# Side-chain replacements in an antibody Fv against PC4

A surface that mixes exposed carboxylates, basic side chains and small nonpolar patches poses an awkward problem. A binder has to compensate the polar groups it removes from water, and a charge that suits one target residue may repel its neighbour. This site on the bacterial transcriptional coactivator p15 (PC4) is such a surface, made of strands and acidic loops, and the binder is an antibody Fv.

Target sequence: MTDIKRNDTEIVRVSKREYKGHEFIDLRIYYQDDEGDYKPTKKGITINPKLVDELIDALKKEKDSAPEKE

Starting Fv: VH: QVQLVQSGAEVKKPGASVKVSCKASGYTFTKYFIHWVRQAPGQGLEWMGRILTKNGETKYAPRLQDRVTMTRDTSTSTVYMELSSLRSEDTAVYYCARPEKRSPRYWGQGTTVTVSS VL: DVVMTQSPLSLPVTLGQPASISCKSSQSLFADDDKNRLNWFQQRPGQSPRRLIYWASKRDSGVPDRFSGSGSGTDFTLKISRVEAEDVGVYYCMQNLHFPFTFGQGTRLEIK

The two are predicted to dock like this:
Amino acid sequence: MTDIKRNDTEIVRVSKREYKGHEFIDLRIYYQDDEGDYKPTKKGITINPKLVDELIDALKKEKDSAPEKE
Amino acid sequence: QVQLVQSGAEVKKPGASVKVSCKASGYTFTKYFIHWVRQAPGQGLEWMGRILTKNGETKYAPRLQDRVTMTRDTSTSTVYMELSSLRSEDTAVYYCARPEKRSPRYWGQGTTVTVSS
Amino acid sequence: DVVMTQSPLSLPVTLGQPASISCKSSQSLFADDDKNRLNWFQQRPGQSPRRLIYWASKRDSGVPDRFSGSGSGTDFTLKISRVEAEDVGVYYCMQNLHFPFTFGQGTRLEIK
């Protein structure tokens, strides 16, 4: 499980999870509550673990590319 | 009822330090952050920072981070804010507050700190 | 730092008339949990601040329904539908999304 700082009050949490025998990778925004605990938001995606390398390649490609038109 | 009771007024000279206490009651002390906010005479509000009472984790406003220290004592349910190297512009009313929905909700009565030569 | 700009800074109002206070932030306050991290506080003369509104539009318990908040993103408004004598004081907006948390300059409401 890895937390990436999004801003001062939010993180992106990357975690491997399992539901009913199926593994997936969750990338989700979490916020810190009044008790100091991080809570998930509804903003996130789940990725089949076999697609992770393809996602990594896509992220590396876009890191240095020009923005798409609106 | 959530209640925050602060220590009394202080008069200090420039260069000194001040330590203001905030005693909490009416809730589980170790479950919540405590925030500190100050207000110079006739001026608006300035957020100074917060402390998580469970473990002492702090976050300070960058303008003050070199001079402010927040601590807590779980045995007395008390939070402390210490401001060092005092200047005349530090003259203010200092408030502690417990958050709800991640912003200050229950406020102490305020502590007047006067910095004069 | 997120700059919070209130207008007007002084608001004389006839008793029983509506009042409206604007608050603009230099950055969006819409968080990824779908809440606007914008709060309204009232400070009566000689008193500690009192929170009226959180999440831009939610009243705290005990706050009269003549107070309402609206807005999203960078533009927010506090309205008082019919001003009463007890409403005299200074009103502050505050953002709680970005550190340091920051307040507007305040709007002084007075009965004329």

All the structures and binding effects described here come from computation, and none is a laboratory measurement. Binder residues carry H: for the heavy chain or L: for the light chain, and target residues have no prefix. Numbering runs sequentially along each chain. Each mutant is built on and compared with the reference, the best design so far, which is initially the starting Fv.

## H:arginine 102 to leucine

With H:arginine 102 changed to leucine, the Fv is predicted to engage the target more strongly than the reference does. In CDR-H3, the arginine lies against Tyr31 and Asp33 and makes a backbone hydrogen bond to Asp34, but forms no salt bridge. Leucine keeps that bond and rests on Asp33 and Asp34. Elsewhere, L:Phe101 takes over from L:Phe99 against Thr9, H:Pro99 leaves Asp34, and L:Asp34 loses its salt bridge to Lys42.

The position probably rewards a compact nonpolar group over a long side chain with an unpaired charge. This mutant becomes the reference.

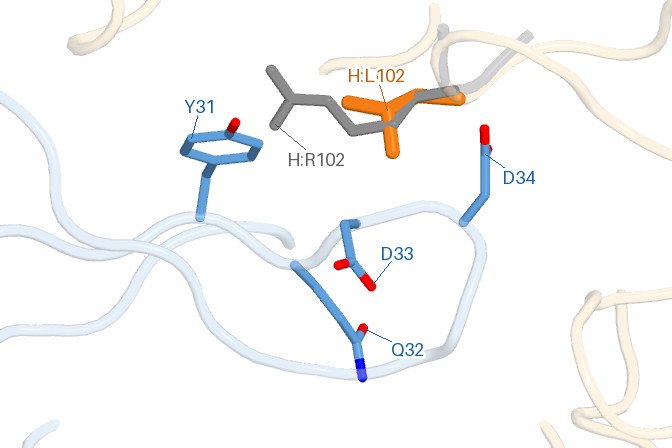
H:arginine 102 to leucine, with the old side chain in gray, the new one in orange, and target residues Tyr31, Gln32, Asp33 and Asp34 in blue. Each close-up shows one of several predicted models, with close polar atoms joined by dashes; the description keeps to bonds found in a majority of the models.

## L:aspartate 32 to glycine

Modelling L:aspartate 32 to glycine suggests far better binding. This CDR-L1 aspartate forms salt bridges with Arg6 and Lys43, but also presses against Ile29 and the like-charged Glu10. Glycine retains only the backbone hydrogen bond to Glu10, while in the heavy chain H:Pro99 replaces H:Leu102 in packing against Asp34.

The likely reading is that crowding, repulsion and desolvation cost more than the salt bridges return. The glycine is carried forward with H:Leu102.

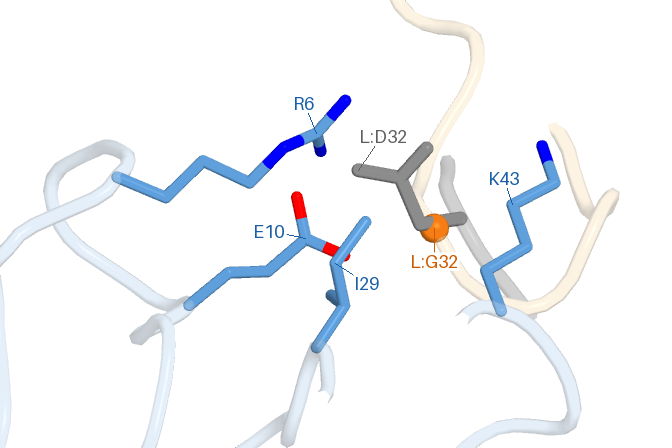
L:aspartate 32 to glycine, beside Arg6, Glu10, Ile29 and Lys43.

## L:histidine 98 to isoleucine

Predicted affinity is maintained when L:histidine 98 becomes isoleucine. The histidine, in CDR-L3, only grazes Asn7 and Asp8, whereas isoleucine settles against Asn7. Nonpolar contact with this polar residue seems to be worth little, and the reference stays as it is.

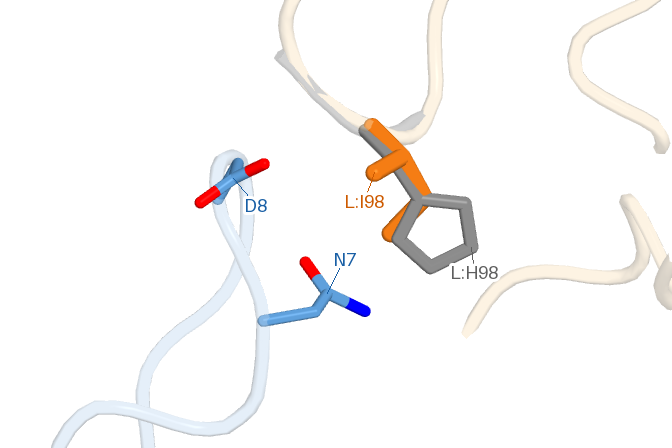
L:histidine 98 to isoleucine, beside Asn7 and Asp8.

## H:proline 99 to leucine

In the H:proline 99 to leucine mutant, computed binding is diminished. The CDR-H3 proline sits against Asp34, which leucine hardly reaches despite its size. H:Leu102 picks up contact with Asp34, but H:Leu52 comes away from Gly36. The rigid ring may help shape the loop around the target, and proline is retained.

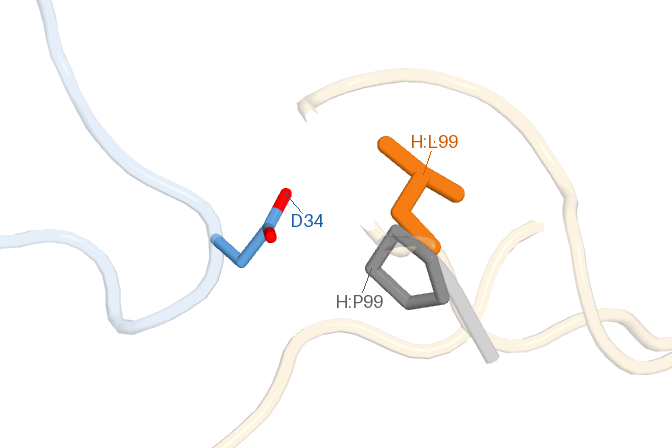
H:proline 99 to leucine, beside Asp34.

## H:leucine 102 to lysine

The H:leucine 102 to lysine mutant is predicted to perform far worse than the reference. Lysine preserves the backbone bond to Asp34 and the contact with Asp33, but loses the packing that leucine has against Tyr31 in the current reference. L:Asp33 also ends up near the like charge of Glu10.

Like arginine, lysine finds no salt bridge here, so nearby acids apparently do not make this a good place for a cation. Leucine stays.

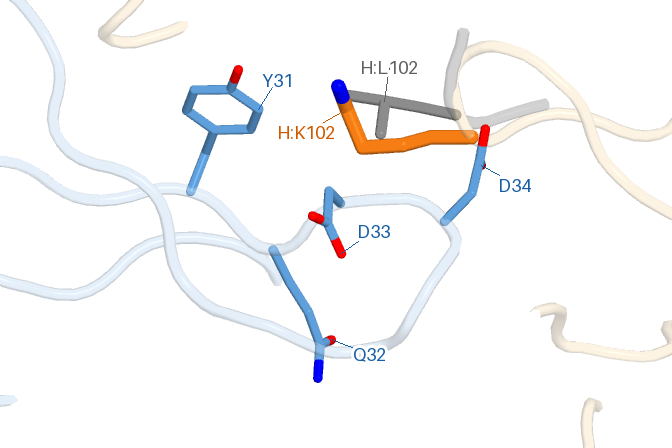
H:leucine 102 to lysine, with Tyr31, Gln32, Asp33 and Asp34.

## H:leucine 52 to asparagine, H:leucine 102 to tyrosine and L:leucine 97 to alanine

With these three replacements, the Fv is expected to engage the target much less strongly than the reference does. H:Asn52, in CDR-H2, only brushes Gly36, where leucine makes firm contact. L:Ala97, in CDR-L3, loses the backbone hydrogen bond to Thr9, and L:Phe101 leaves that threonine too. H:Tyr102 keeps the leucine's contacts, adding a hydrogen bond to Tyr31 and packing against Asp34, while H:Lys54 trades a hydrogen bond to the Glu35 backbone for a salt bridge with that residue.

The losses may outweigh these gains, but no single replacement can be blamed. None is kept.

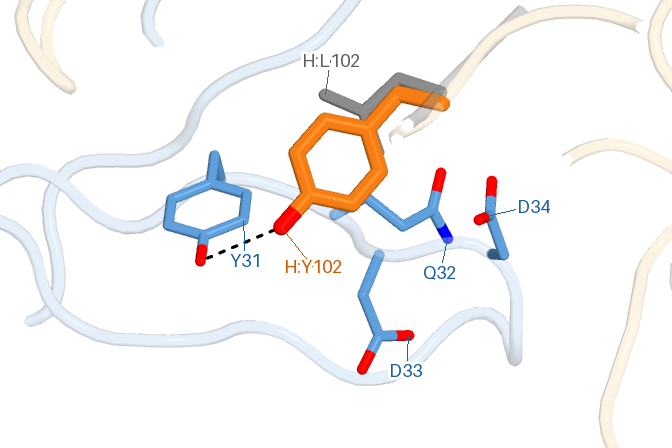
H:leucine 102 to tyrosine, with Tyr31, Gln32, Asp33 and Asp34.

## H:glutamate 100 to arginine

The calculation for H:glutamate 100 to arginine suggests essentially unchanged binding. Both side chains at this CDR-H3 position make only glancing contact with Asp34, although H:Tyr32 gains contact with Glu35 in the mutant. Even a charge reversal seems to matter little so far out at the margin, and the glutamate remains.

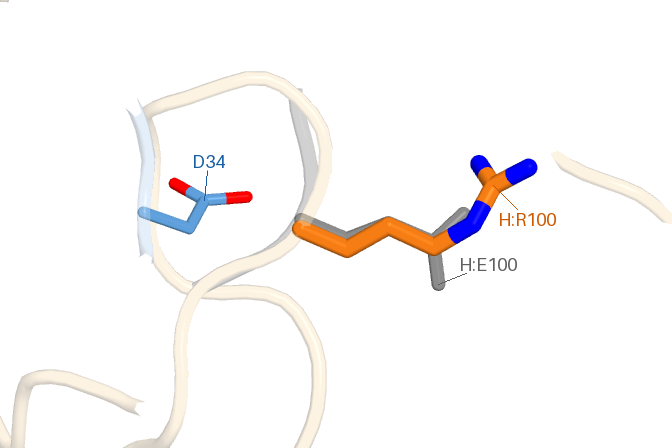
H:glutamate 100 to arginine, near Asp34.

## H:leucine 102 to tyrosine, L:glycine 32 to glutamine and L:phenylalanine 99 to tyrosine

Predicted affinity decreases sharply for this triple mutant. H:Tyr102 again hydrogen-bonds to Tyr31. L:Gln32 fills the space against Arg6, Glu10 and Ile29, with backbone hydrogen bonds to Glu10 and Lys43. L:Tyr99, in CDR-L3, holds on to Asp8 but loses Thr9, as does L:Phe101. The hydrogen bonds from H:Arg50 to Gln32 and from H:Lys54 to the Glu35 backbone also disappear.

The larger side chains may gain local contacts at the expense of the overall fit, though their effects cannot be separated. The reference is unchanged.

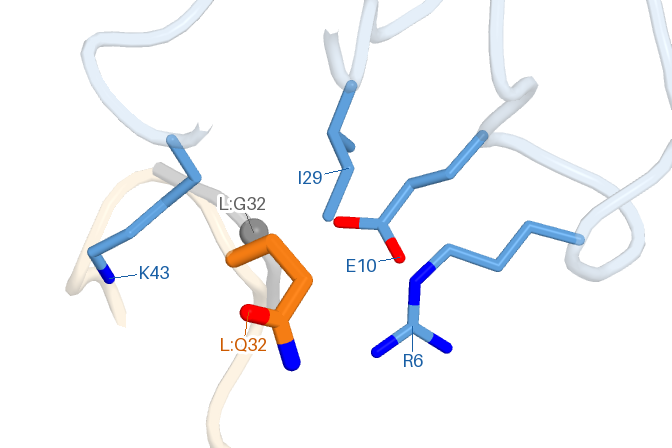
L:glycine 32 to glutamine, among Arg6, Glu10, Ile29 and Lys43.

## L:alanine 31 to serine

Changing L:alanine 31 to serine diminishes modelled binding. This CDR-L1 residue scarcely meets the target, with alanine skimming Glu10 and Lys43, and serine Arg6 and Glu10. The larger differences lie elsewhere: H:Phe33 loses its main-chain bond with Asp34, H:Pro99 leaves Asp34, H:Leu102 shifts from Tyr31 to Gln32, and L:Asp33 approaches Glu10. The local contacts do not explain why a hydroxyl should do this. Alanine is kept.

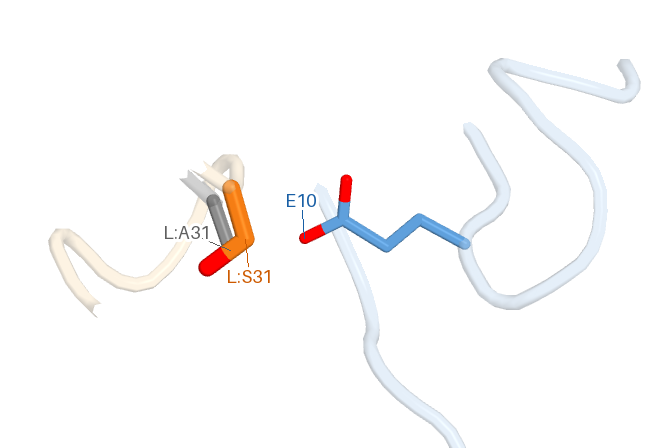
L:alanine 31 to serine, near Glu10.

## L:glycine 32 to tyrosine

The L:glycine 32 to tyrosine mutant performs far worse than the reference in the prediction. Tyrosine hydrogen-bonds to Arg6 and lies across Arg6, Ile29 and Lys43, but the backbone bond to Glu10 is gone.

Since a neutral ring and an aspartate both fall well short of glycine, charge repulsion cannot be the whole story. The loop probably needs glycine's small size or backbone freedom, and glycine stays.

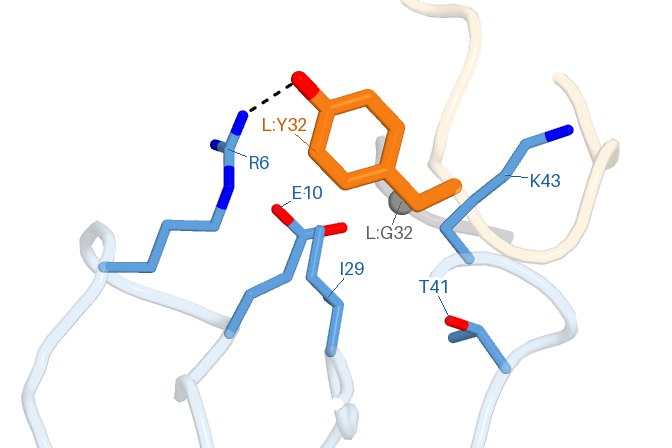
L:glycine 32 to tyrosine, among Arg6, Glu10, Ile29, Thr41 and Lys43.

## H:phenylalanine 33 to glutamate

With H:phenylalanine 33 changed to glutamate, the Fv is predicted to engage the target less strongly than the reference does. The CDR-H1 ring covers Gln32, Asp34 and Gly36. Glutamate gives up all that packing and keeps only the main-chain hydrogen bond with Asp34, and H:Lys54 loses its bond to the Glu35 backbone. Lost nonpolar contact and an added acid beside an acidic loop are both plausible costs. The replacement is dropped.

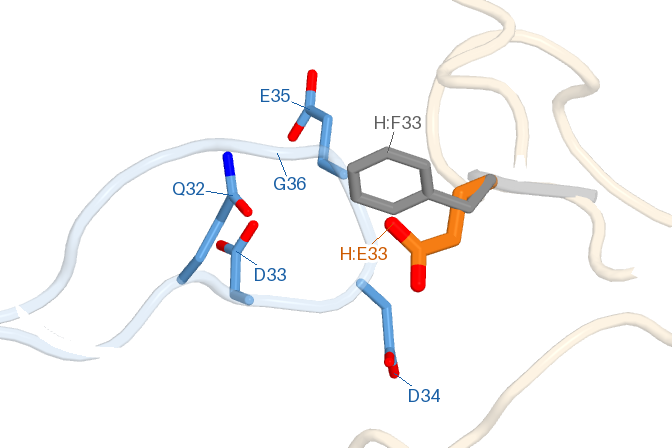
H:phenylalanine 33 to glutamate, along the target segment from Gln32 to Gly36.

## H:tyrosine 32 to valine, H:serine 103 to aspartate and L:aspartate 33 to glutamate

Modelling these replacements together suggests much poorer binding. H:Val32 in CDR-H1 still rests on Asp34, H:Asp103 in CDR-H3 is as marginal to Asp34 as the serine, and L:Glu33 in CDR-L1 still meets Tyr31 and Thr41. Only the contact between H:Leu52 and Gly36 is lost.

The contacts hardly account for so large a drop. Extra negative charge near Asp34 may contribute, but that is not isolated here. All three replacements are set aside.

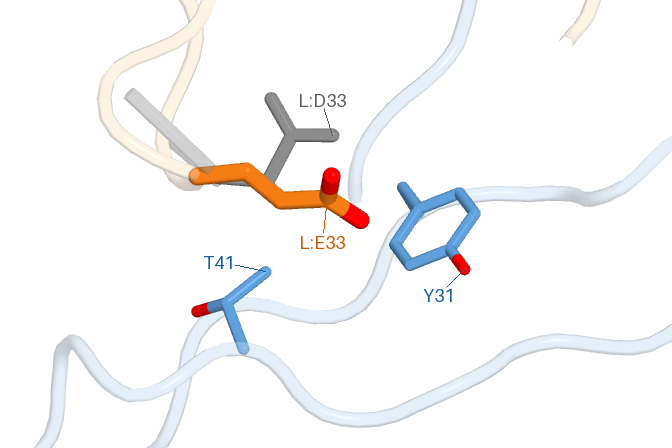
L:aspartate 33 to glutamate, beside Tyr31 and Thr41.

## H:tyrosine 32 to arginine, H:phenylalanine 33 to methionine and L:histidine 98 to asparagine

Predicted affinity increases for this combination. H:Arg32 lies against Asp34, as the tyrosine does. H:Met33 covers less than phenylalanine, but keeps both the packing and the main-chain bond at Asp34. L:Asn98 turns the histidine's faint contact into packing against Asp8 and a hydrogen bond to its backbone. Nearby, L:Leu97 reaches Asn7, while H:Lys54 exchanges its bond to Glu35 for contact with Gly36.

A small amide seems well suited to an exposed loop backbone, although the credit cannot go to one replacement. This mutant becomes the reference, with all three carried forward.

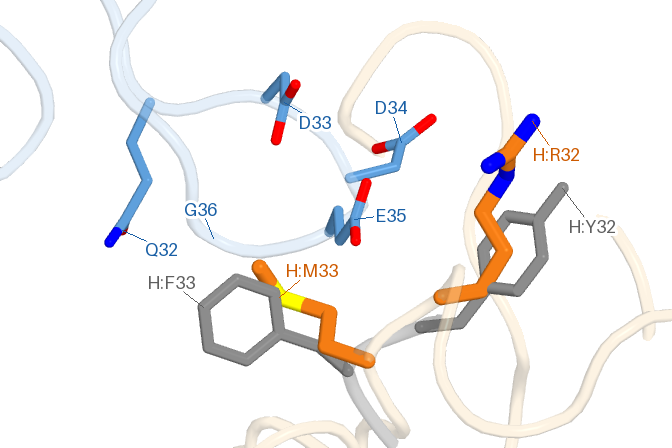
H:phenylalanine 33 to methionine and H:tyrosine 32 to arginine, along the target segment from Gln32 to Gly36.

## H:leucine 102 to histidine, L:glycine 32 to aspartate and L:aspartate 34 to isoleucine

In this triple mutant, computed binding is greatly diminished. H:His102 keeps Tyr31 and the backbone bond to Asp34 but loses Asp33. L:Asp32 regains the salt bridge to Arg6, along with its uncomfortable closeness to Glu10, which L:Asp33 now shares. L:Ile34, in CDR-L1, cannot replace the aspartate's salt bridge to Lys43. H:Arg50 and H:Lys54 also release Gln32 and Gly36, respectively.

The earlier single replacement makes L:Asp32 a likely contributor, but the share of the other two is unknown. None is adopted.

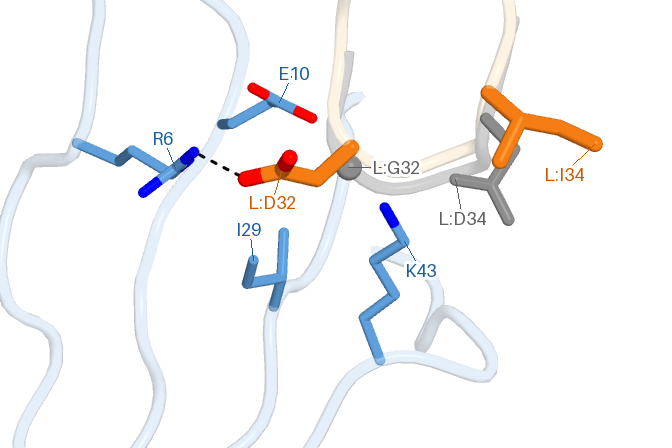
L:glycine 32 to aspartate and L:aspartate 34 to isoleucine, with Arg6, Glu10, Ile29 and Lys43.

## L:leucine 97 to valine

The L:leucine 97 to valine mutant is predicted to perform on par with the reference. Valine preserves the packing against Asn7 and the backbone hydrogen bond to Thr9, and adds a bond between its own main chain and that of Thr9. Either branched side chain appears adequate, and leucine stays.

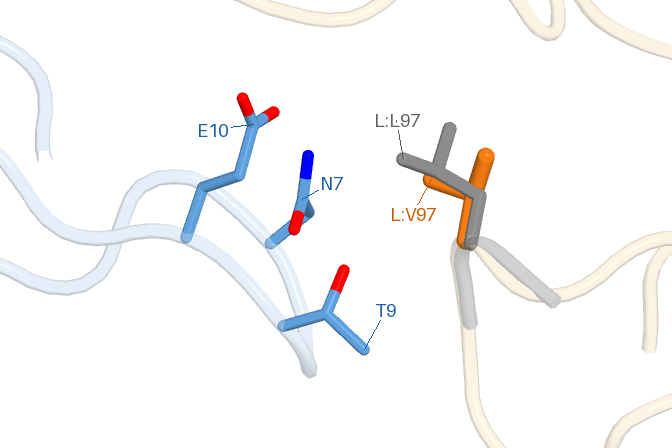
L:leucine 97 to valine, beside Asn7, Thr9 and Glu10.

## H:arginine 32 to tyrosine

With H:arginine 32 returned to tyrosine, the Fv is expected to engage the target about as strongly as the reference does. Both residues lean on Asp34, and only the contact of H:Lys54 with Gly36 is lost. The positive charge thus seems dispensable, which points to H:Met33, L:Asn98 or both as the source of the earlier gain. The reference keeps its arginine.

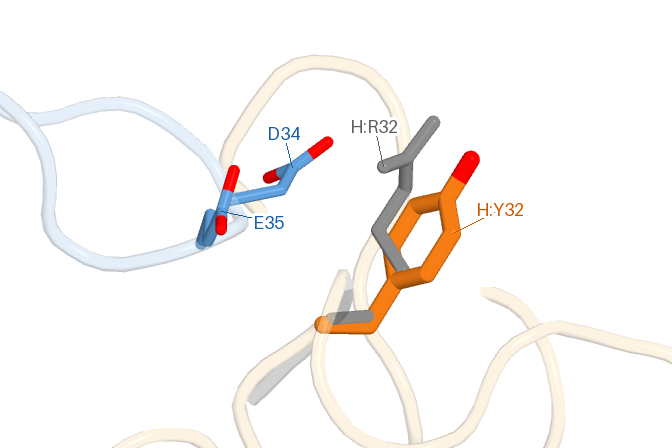
H:arginine 32 to tyrosine, beside Asp34 and Glu35.

## The resulting Fv and what this site favors

The best design of the series carries H:Arg32, H:Met33, H:Leu102, L:Gly32 and L:Asn98. It is predicted to bind far better than the starting Fv, and its interface is modelled with confidence.

Final Fv: VH: QVQLVQSGAEVKKPGASVKVSCKASGYTFTKRMIHWVRQAPGQGLEWMGRILTKNGETKYAPRLQDRVTMTRDTSTSTVYMELSSLRSEDTAVYYCARPEKLSPRYWGQGTTVTVSS VL: DVVMTQSPLSLPVTLGQPASISCKSSQSLFAGDDKNRLNWFQQRPGQSPRRLIYWASKRDSGVPDRFSGSGSGTDFTLKISRVEAEDVGVYYCMQNLNFPFTFGQGTRLEIK

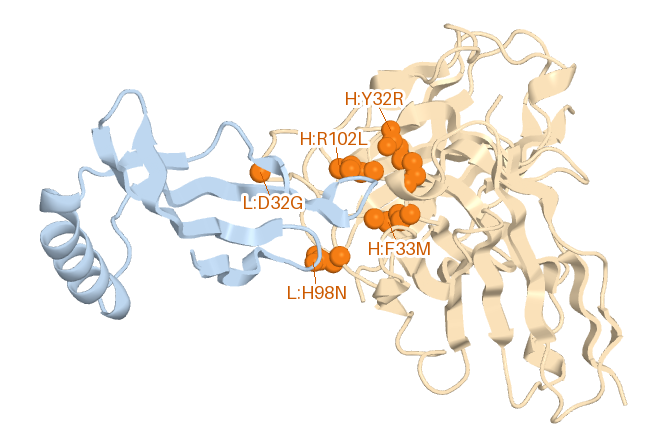
The whole final complex, with the target in pale blue, the binder in pale orange and the side chains that differ from the start as orange spheres.

The predictions favor a binder that holds the target's loops through backbone hydrogen bonds. The heavy chain takes Asp34 through H:Met33, H:Lys101 and H:Leu102, and the light chain takes Asp8 to Glu10 through L:Gly32, L:Leu97, L:Asn98 and L:Phe99. Despite the acidity around Asp34, the preferred side chains are nonpolar at several positions: leucine at H:102, proline at H:99, and methionine or phenylalanine at H:33. In the light chain, the predictions strongly favor glycine at L:32, prefer alanine to serine at L:31, accept leucine or valine at L:97, and may reward asparagine at L:98. H:32 accepts tyrosine or arginine, and H:100 either charge.

Salt bridges persist from H:Lys31 to Glu35, H:Lys54 to Asp37 and L:Asp34 to Lys43, though none is tested alone. The models argue against a cation at H:102, an acid at H:33, and an acidic or bulky residue at L:32, even when that residue makes more contacts with the target.